A phenylalanine on a helix, with small and aliphatic side chains for neighbours, is the most distinctive residue of this site on a NADAR domain-containing protein from Glomerellales. The binder is a nanobody, and both chains are numbered sequentially. All structures and binding effects here are computed, and none has been tested by experiment.

Target sequence: MIKFNCAEQFMMLCKAARFSDYDRQRRIMATDSPKEQKRLAKLTVNFTEARWDEVKSQVVEAGNLAKFNQNIHLQRKLLATGDRILCEAASRDRVWGIGYTAKHAMSQRKHWGENRLGKALMAVRTRLREAEEEQRRVERPWEYEVSRVTGT

Starting nanobody: EVQLLESGGGLVQPGGSLRLSCAASGRAALIQAMGWFRQAPGKGREFVATIMRVMDITYYGDSVKGRFTISRDNSKNTAYLQMNSLRAEDTAVYYCAASLNFLDDPSYDGDYGYWGQGTQVTVSS

Predicted complex (target, then binder):
């Protein structure tokens, strides 16, 4: 199993943006403290958990996509996982992780939580593959035509 | 890399409407923001509008707010700029721009890594 860092700071910024609290966005960007960023995000004007939950997984996916866009080594590591199921082995988090440590993850497979972080990372992996395929199509359309005819 | 191709520019009467399109290709699936800037002769480049992939958050320049609407096609890597109530002052070359990163200030053109060649919009009697 592969564990990836959470993009909590990006998520705090998107929370403020979801509710159009531009002053909150500026203040979150002005501090390097994760604790202060989290405190500021809790003060977002007109926040409701229901409206945030509607977009939370999308925001986590976007944050991770931006992270991997900026780091070729992380891209290669993520793509190297192939089609393996990715999970966050966090024993205390059943929403973003699986609710089990890496040691117990496979024996407890039937009892995993939602694993929203693992699902978001698998979606990012898919987008990275799509982008690479389209780039090859644009750069070398003749090679792509031949490959499609012969690959069944 | 990302290639951007604008279309939909042209000549229109004051009060009229145009719809610009920007089609992205290459590594377009990685785009986080697409937007429009414009440049009139003898003037600097001006922010028009941007749409973020995340939550379809939109931003508008003050001079176009209420008249222009940016949108994107959820199934394509294409952004649209609907321009209504056009004025002579809207005459400019309109450039599509894209970023692979979330933008905290979408009006700053230096944070957009990819640019189209531009399409001319002329508002004249």
């Amino acid at each position: 199993m592969i564990k990836f860092n959470c993009a909590e700071q990006f998520m705090m910024l998107c929370k403020a943006a979801r509710f159009s609290d531009y002053d909150r966005q500026r203040r979150i960007m002005a501090t390097d403290s994760p604790k202060e960023q989290k405190r500021l995000a809790k003060l977002t004007v007109n926040f409701t958990e229901a409206r945030w939950d509607e977009v939370k997984s999308q925001v986590v996916e976007a944050g991770n996509l931006a992270k991997f866009n900026q780091n070729i080594h992380l891209q290669r590591k993520l793509l190297a996982t192939g089609d393996r199921i990715l999970c966050e082995a966090a024993s205390r988090d059943r929403v973003w992780g699986i609710g089990y440590t890496a040691k117990h993850a496979m024996s407890q497979r039937k009892h995993w939580g939602e694993n929203r972080l693992g699902k978001a990372l698998m979606a990012v992996r898919t987008r990275l593959r799509e982008a690479e395929e389209e780039q090859r199509r644009v750069e070398r359309p003749w090679e792509y035509e031949v490959s499609r005819v012969t690959g069944t | 890399e990302v290639q951007l191709l604008e279309s939909g520019g042209g000549l229109v009467q004051p009060g009229g409407s145009l719809r610009l399109s920007c089609a992205a290709s290459g590594r377009a699936a990685l785009i986080q923001a697409m937007g429009w800037f414009r440049q009139a002769p003898g003037k600097g480049r001006e922010f028009v509008a941007t749409i973020m992939r995340v939550m379809d958050i939109t931003y508008y320049g003050d001079s176009v707010k209420g008249r222009f609407t940016i949108s994107r096609d959820n199934s394509k890597n294409t952004a649209y700029l609907q321009m209504n109530s056009l004025r002579a002052e809207d005459t400019a070359v309109y450039y599509c721009a894209a970023s692979l990163n979330f933008l905290d200030d979408p009006s700053y053109d230096g944070d957009y890594g990819y640019w189209g060649q531009g399409t001319q919009v002329t508002v004249s009697s």

That phenylalanine, target F10, meets F102 of the binder's CDR3. In CDR2, V54 and M55 cover a patch that includes target C14, V55 and V59, while in CDR1, R27, A29 and L30 lie along the target helix running from R127 to Q135. Each candidate is made from, and compared with, the working design, the best so far.

## Candidate 1: positions 26, 54 and 59

G26->L, V54->I and Y59->F are predicted to be tolerated, with no net gain. Binder L26 reaches target V138 and forms a backbone hydrogen bond with E134, I54 exchanges target A62 for F10 and C14, and F59 settles against target L13 and M29. Losses elsewhere, including binder M55's backbone hydrogen bond to target Q58, may offset the added hydrophobic contact. The working design stays.

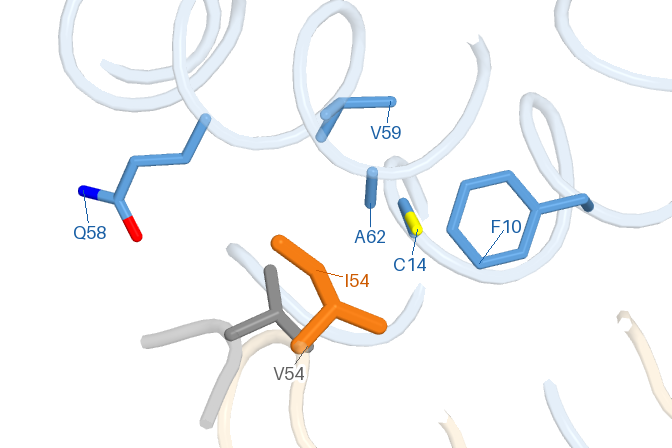
V54->I among target F10, C14 and V59, with the old side chain gray, the new one orange and target residues blue. These views use one predicted model apiece and draw its polar contacts as dashes; only those that persist from model to model count as bonds in the text.

## Candidate 2: positions 26, 57 and 102

With G26->R, I57->F and F102->K, the nanobody is far less likely to bind, by the model, and the set is dropped. No reliable pose emerges. Previously I57 rested on target A17 and F102 on target F10, so crowding the first or placing a charge against the second could be responsible.

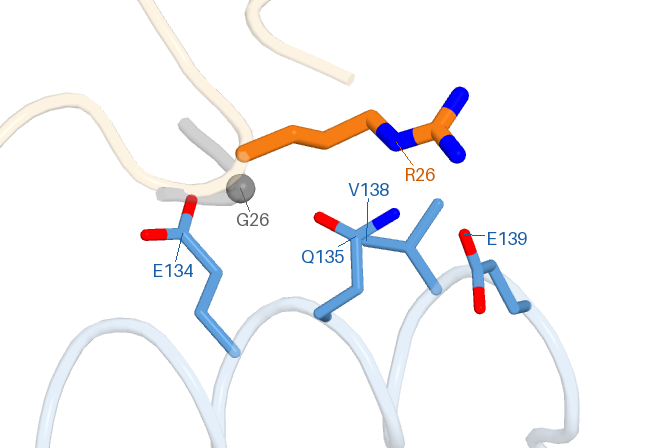
G26->R beside target E134, Q135 and V138.

## Candidate 3: positions 26, 30 and 54

The combination of G26->E, L30->R and V54->I ranks far lower and is discarded. The binder cannot be placed with confidence. Since I54 was accommodated earlier, suspicion falls on the new charges, particularly R30, which replaces a leucine lying against target L128, A131 and the positively charged R127.

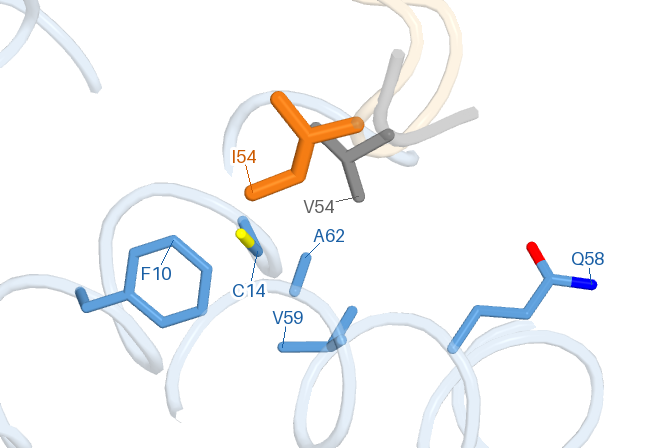
V54->I with target F10, C14, Q58, V59 and A62.

## Candidate 4: positions 29 and 103

A29->P and L103->F strengthen the modelled interaction and enter the working design. Alanine met only target A131, whereas proline also covers R127 and E130, and its ring may stiffen CDR1. F103 only grazes target M29, where leucine had no lasting contact, and binder M52 gains target F10. Proline offers the more visible explanation, but neither mutation is isolated.

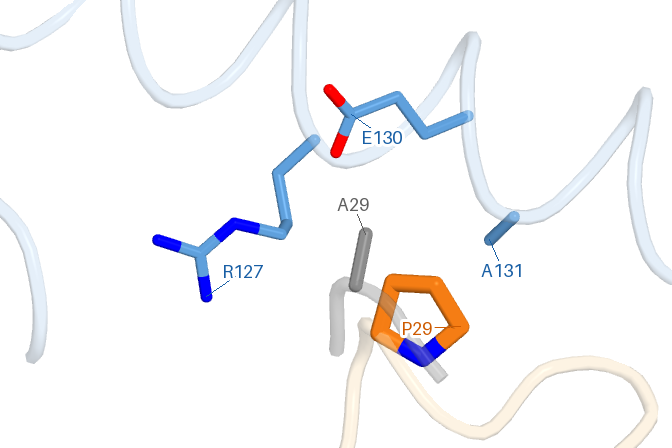
A29->P against target R127, E130 and A131.

## Candidate 5: positions 53 and 106

The predicted effect of R53->Y with P106->Q is neutral, and neither is kept. Tyrosine removes a positive charge near target R127 but finds no steady partner, while glutamine gives up a faint contact with target M29. Any relief of repulsion may be cancelled as CDR2 loses contacts with target Q58.

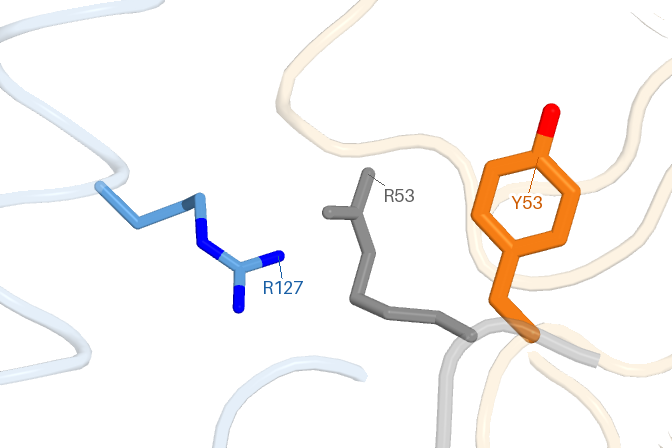
R53->Y near target R127.

## Candidate 6: positions 29, 52 and 104

P29->A, M52->L and D104->N leave the ranking about level, so the working design stands. Alanine merely brushes the helix that proline covered, L52 lets go of target F10, and position 104 remains peripheral. The contacts do not explain why these losses cost so little.

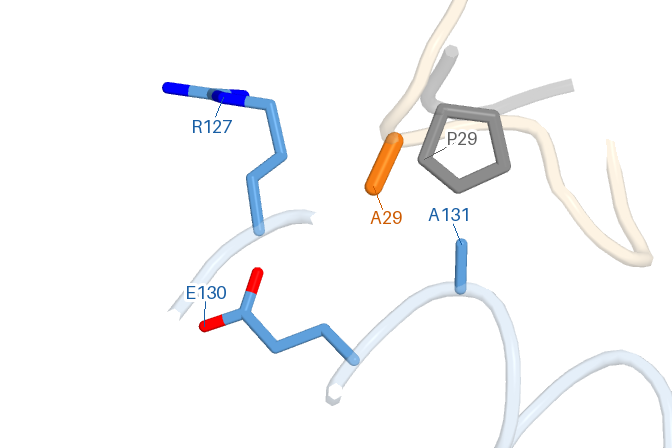
P29->A beside target R127, E130 and A131.

## Candidate 7: positions 28, 102 and 104

A28->T, F102->L and D104->N are together predicted to be advantageous, and all are carried forward. Leucine keeps target F10 and A66 but gives up the ring's contacts with A62 and G63. N104 sheds a negative charge while still only skimming the target, and position 28 has no stable contact before or after. The source of the gain is not evident from these contacts.

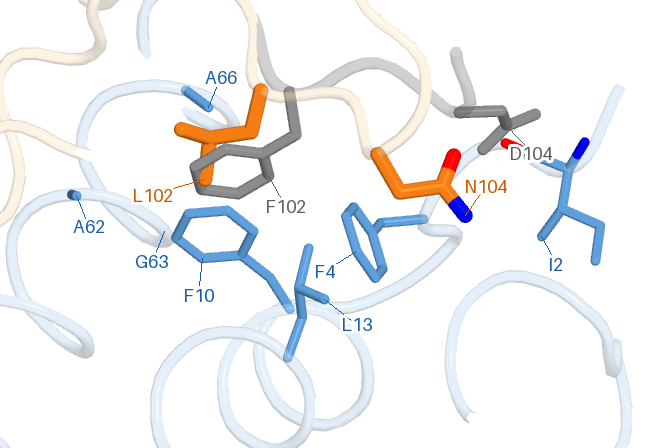
F102->L and D104->N with target F10, L13, A62 and A66.

## Candidate 8: positions 29, 101 and 104

P29->Y, N101->Y and N104->S have a strongly negative predicted effect and are not retained. No dependable pose is found. In the working design, P29 fits closely against target E130, A131 and E134, and N101 hydrogen-bonds to target Q70. A bulky tyrosine could plausibly disrupt either arrangement.

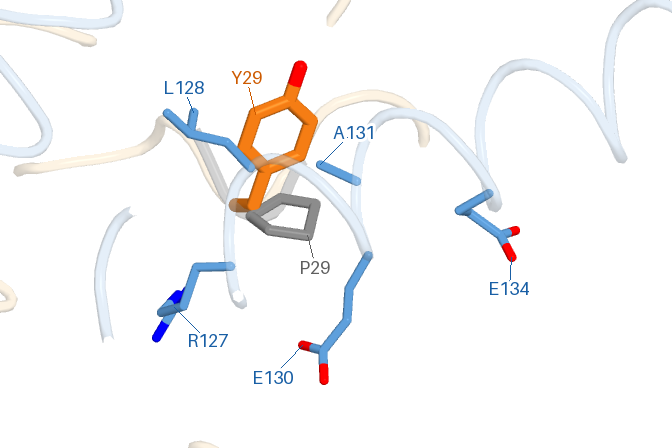
P29->Y beside target R127, E130, A131 and E134.

## Candidate 9: positions 55, 106 and 111

With M55->L, P106->L and D111->G, the candidate ranks higher and becomes the working design. L55 holds target C14 and V55 and trades R18 for V59, a more hydrophobic setting that may suit a compact, branched side chain. Binder Q32 also gains target A66. Positions 106 and 111 make no steady contact in either form, though indirect contributions remain possible.

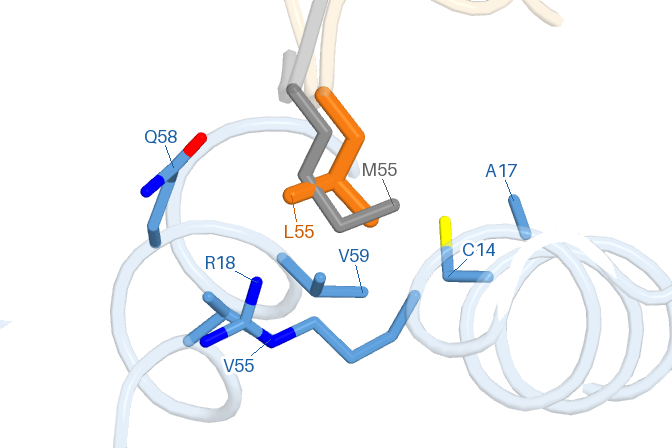
M55->L among target C14, R18, V55 and V59.

## Candidate 10: positions 29 and 103

After P29->S and F103->L the modelled interaction gets much weaker, and both are rejected. In the working design, F103 by now nestles among target C6, A7, F10, G63 and A66, where small residues leave room for a ring. Leucine instead sits against target F4, A66 and Q70. Serine loses proline's packing and its backbone hydrogen bond to target R127, and the salt bridge from binder R27 to target E132 disappears.

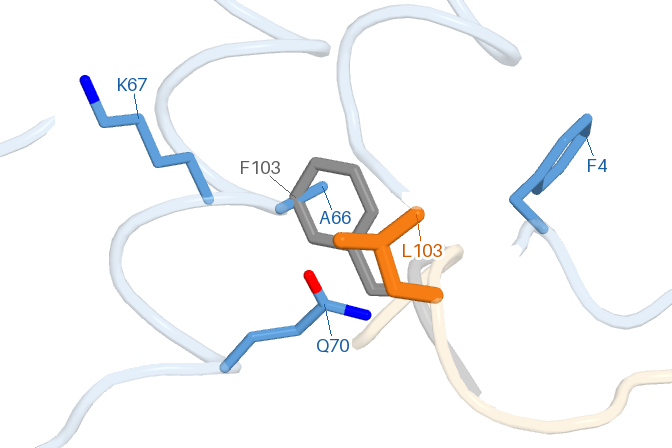
F103->L near target F4, A66 and Q70, with the old binder laid onto the new pose.

## Candidate 11: positions 29 and 103 again

P29->G paired with F103->L is predicted to be severely damaging, leaving the working design unchanged. Glycine, flexible and without a side chain, scarcely reaches target L65 and R127. Leucine retains only target F10 and A66 from the ring's surroundings, and binder R27 again loses its salt bridge. Both loops appear to loosen.

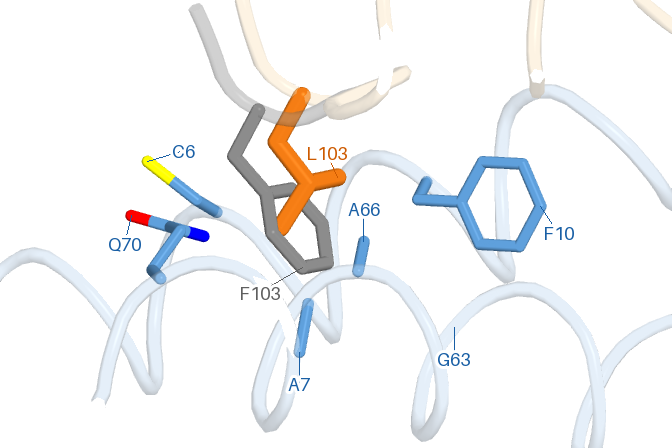
F103->L among target C6, A7, F10, G63 and A66.

## Candidate 12: positions 26, 27 and 55

G26->Y, R27->N and L55->W make binding far less likely, by the model, and are set aside. Y26 leans on target V138, but neutral N27 cannot preserve the salt bridge to target E132. Tryptophan adds target R18, W52 and a hydrogen bond to Q58, while binder V54 comes away from target V59 and A62. The large ring may win its contacts at its neighbour's expense.

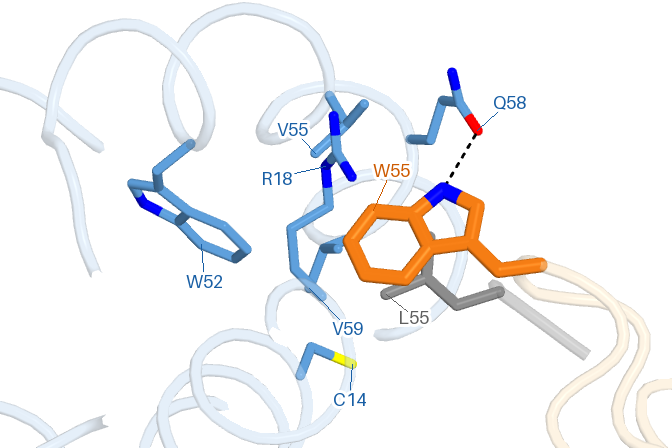
L55->W among target C14, R18, W52 and Q58.

## Candidate 13: positions 29, 55 and 102

Combining P29->S, L55->M and L102->F gives a design that ranks far lower and is not adopted. Serine hydrogen-bonds to target E134 but loses proline's packing. M55 returns from target V59 to R18. F102 spreads onto target G63 and A66 as binder F103 loses target F10 and G63, suggesting that adjacent rings compete for one surface.

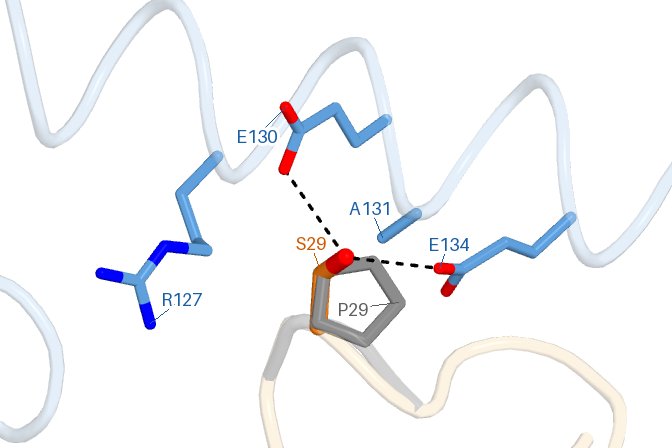
P29->S beside target R127, E130, A131 and E134.

## Candidate 14: alanine at 29, leucine at 103

For P29->A with F103->L, the predicted effect is negative, and the working design is kept. Alanine preserves the backbone hydrogen bond to target R127 and the packing against E130 and A131, while L103 holds only target F10. The penalty is milder than with serine or glycine alongside the same leucine, probably because alanine retains more of proline's fit.

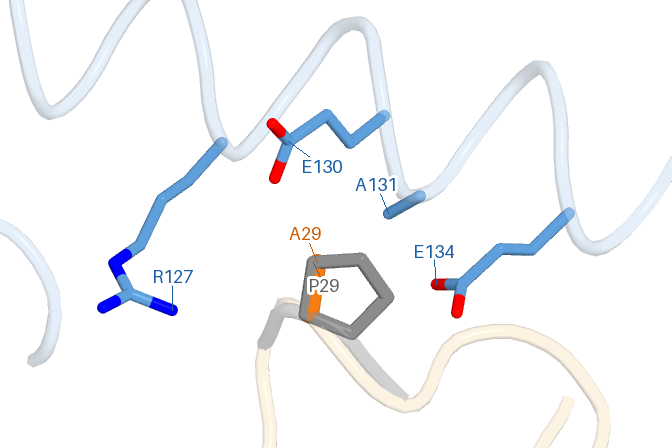
P29->A with target R127, E130, A131 and E134.

## Candidate 15: positions 26 and 54

G26->T and V54->Y greatly weaken the modelled interaction and are dropped. Threonine, like glycine, hardly engages the target. Valine met target F10, V59 and A62, but tyrosine keeps only A62, perhaps because it is too large for the space. CDR1 also loses its salt bridge to target E132 and its backbone hydrogen bond to target R127, which either mutation could cause.

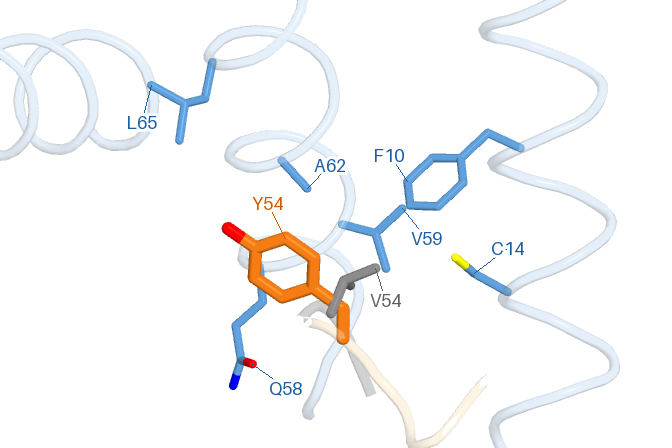
V54->Y among target F10, V59 and A62.

## What the predictions favor

The best design overall is candidate 9, which ranks far higher than the start and carries A28->T, A29->P, M55->L, F102->L, L103->F, D104->N, P106->L and D111->G.

Final nanobody: EVQLLESGGGLVQPGGSLRLSCAASGRTPLIQAMGWFRQAPGKGREFVATIMRVLDITYYGDSVKGRFTISRDNSKNTAYLQMNSLRAEDTAVYYCAASLNLFNDLSYDGGYGYWGQGTQVTVSS

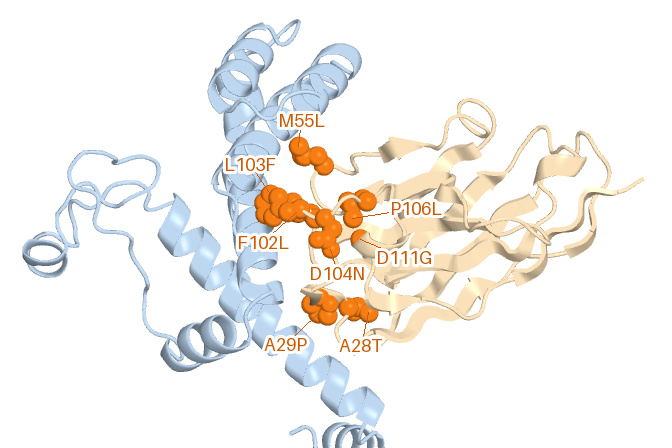
The final complex, with the target pale blue, the binder pale orange and side chains that differ from the start as orange spheres.

Around target F10, the predictions favor hydrophobic side chains matched to the available space. In the binder, that means an aromatic F103 beside a smaller L102, with compact aliphatic V54 and L55 over the patch at target C14 and V59.

Along the target helix from R127 to Q135, they favor a rigid proline at binder position 29, with alanine the best of the substitutes tried, a nonpolar L30, and a positive R27 to pair with target E132. Hydrogen bonds complete the modelled interface, from binder Q32 to the target backbone, from N101 to target Q70, and through backbone links between binder L30 and L100 and target N69.

The changes to avoid in the binder are serine or glycine at 29, leucine at 103 once the ring is seated, loss of the charge at 27, positive charges at 30 or 102, and large aromatics at 29, 54, 55, 57 or 101. These arrive alongside other mutations, so each warning is an inference. Throughout, extra contacts at one position seem to count for little when they unseat established ones elsewhere.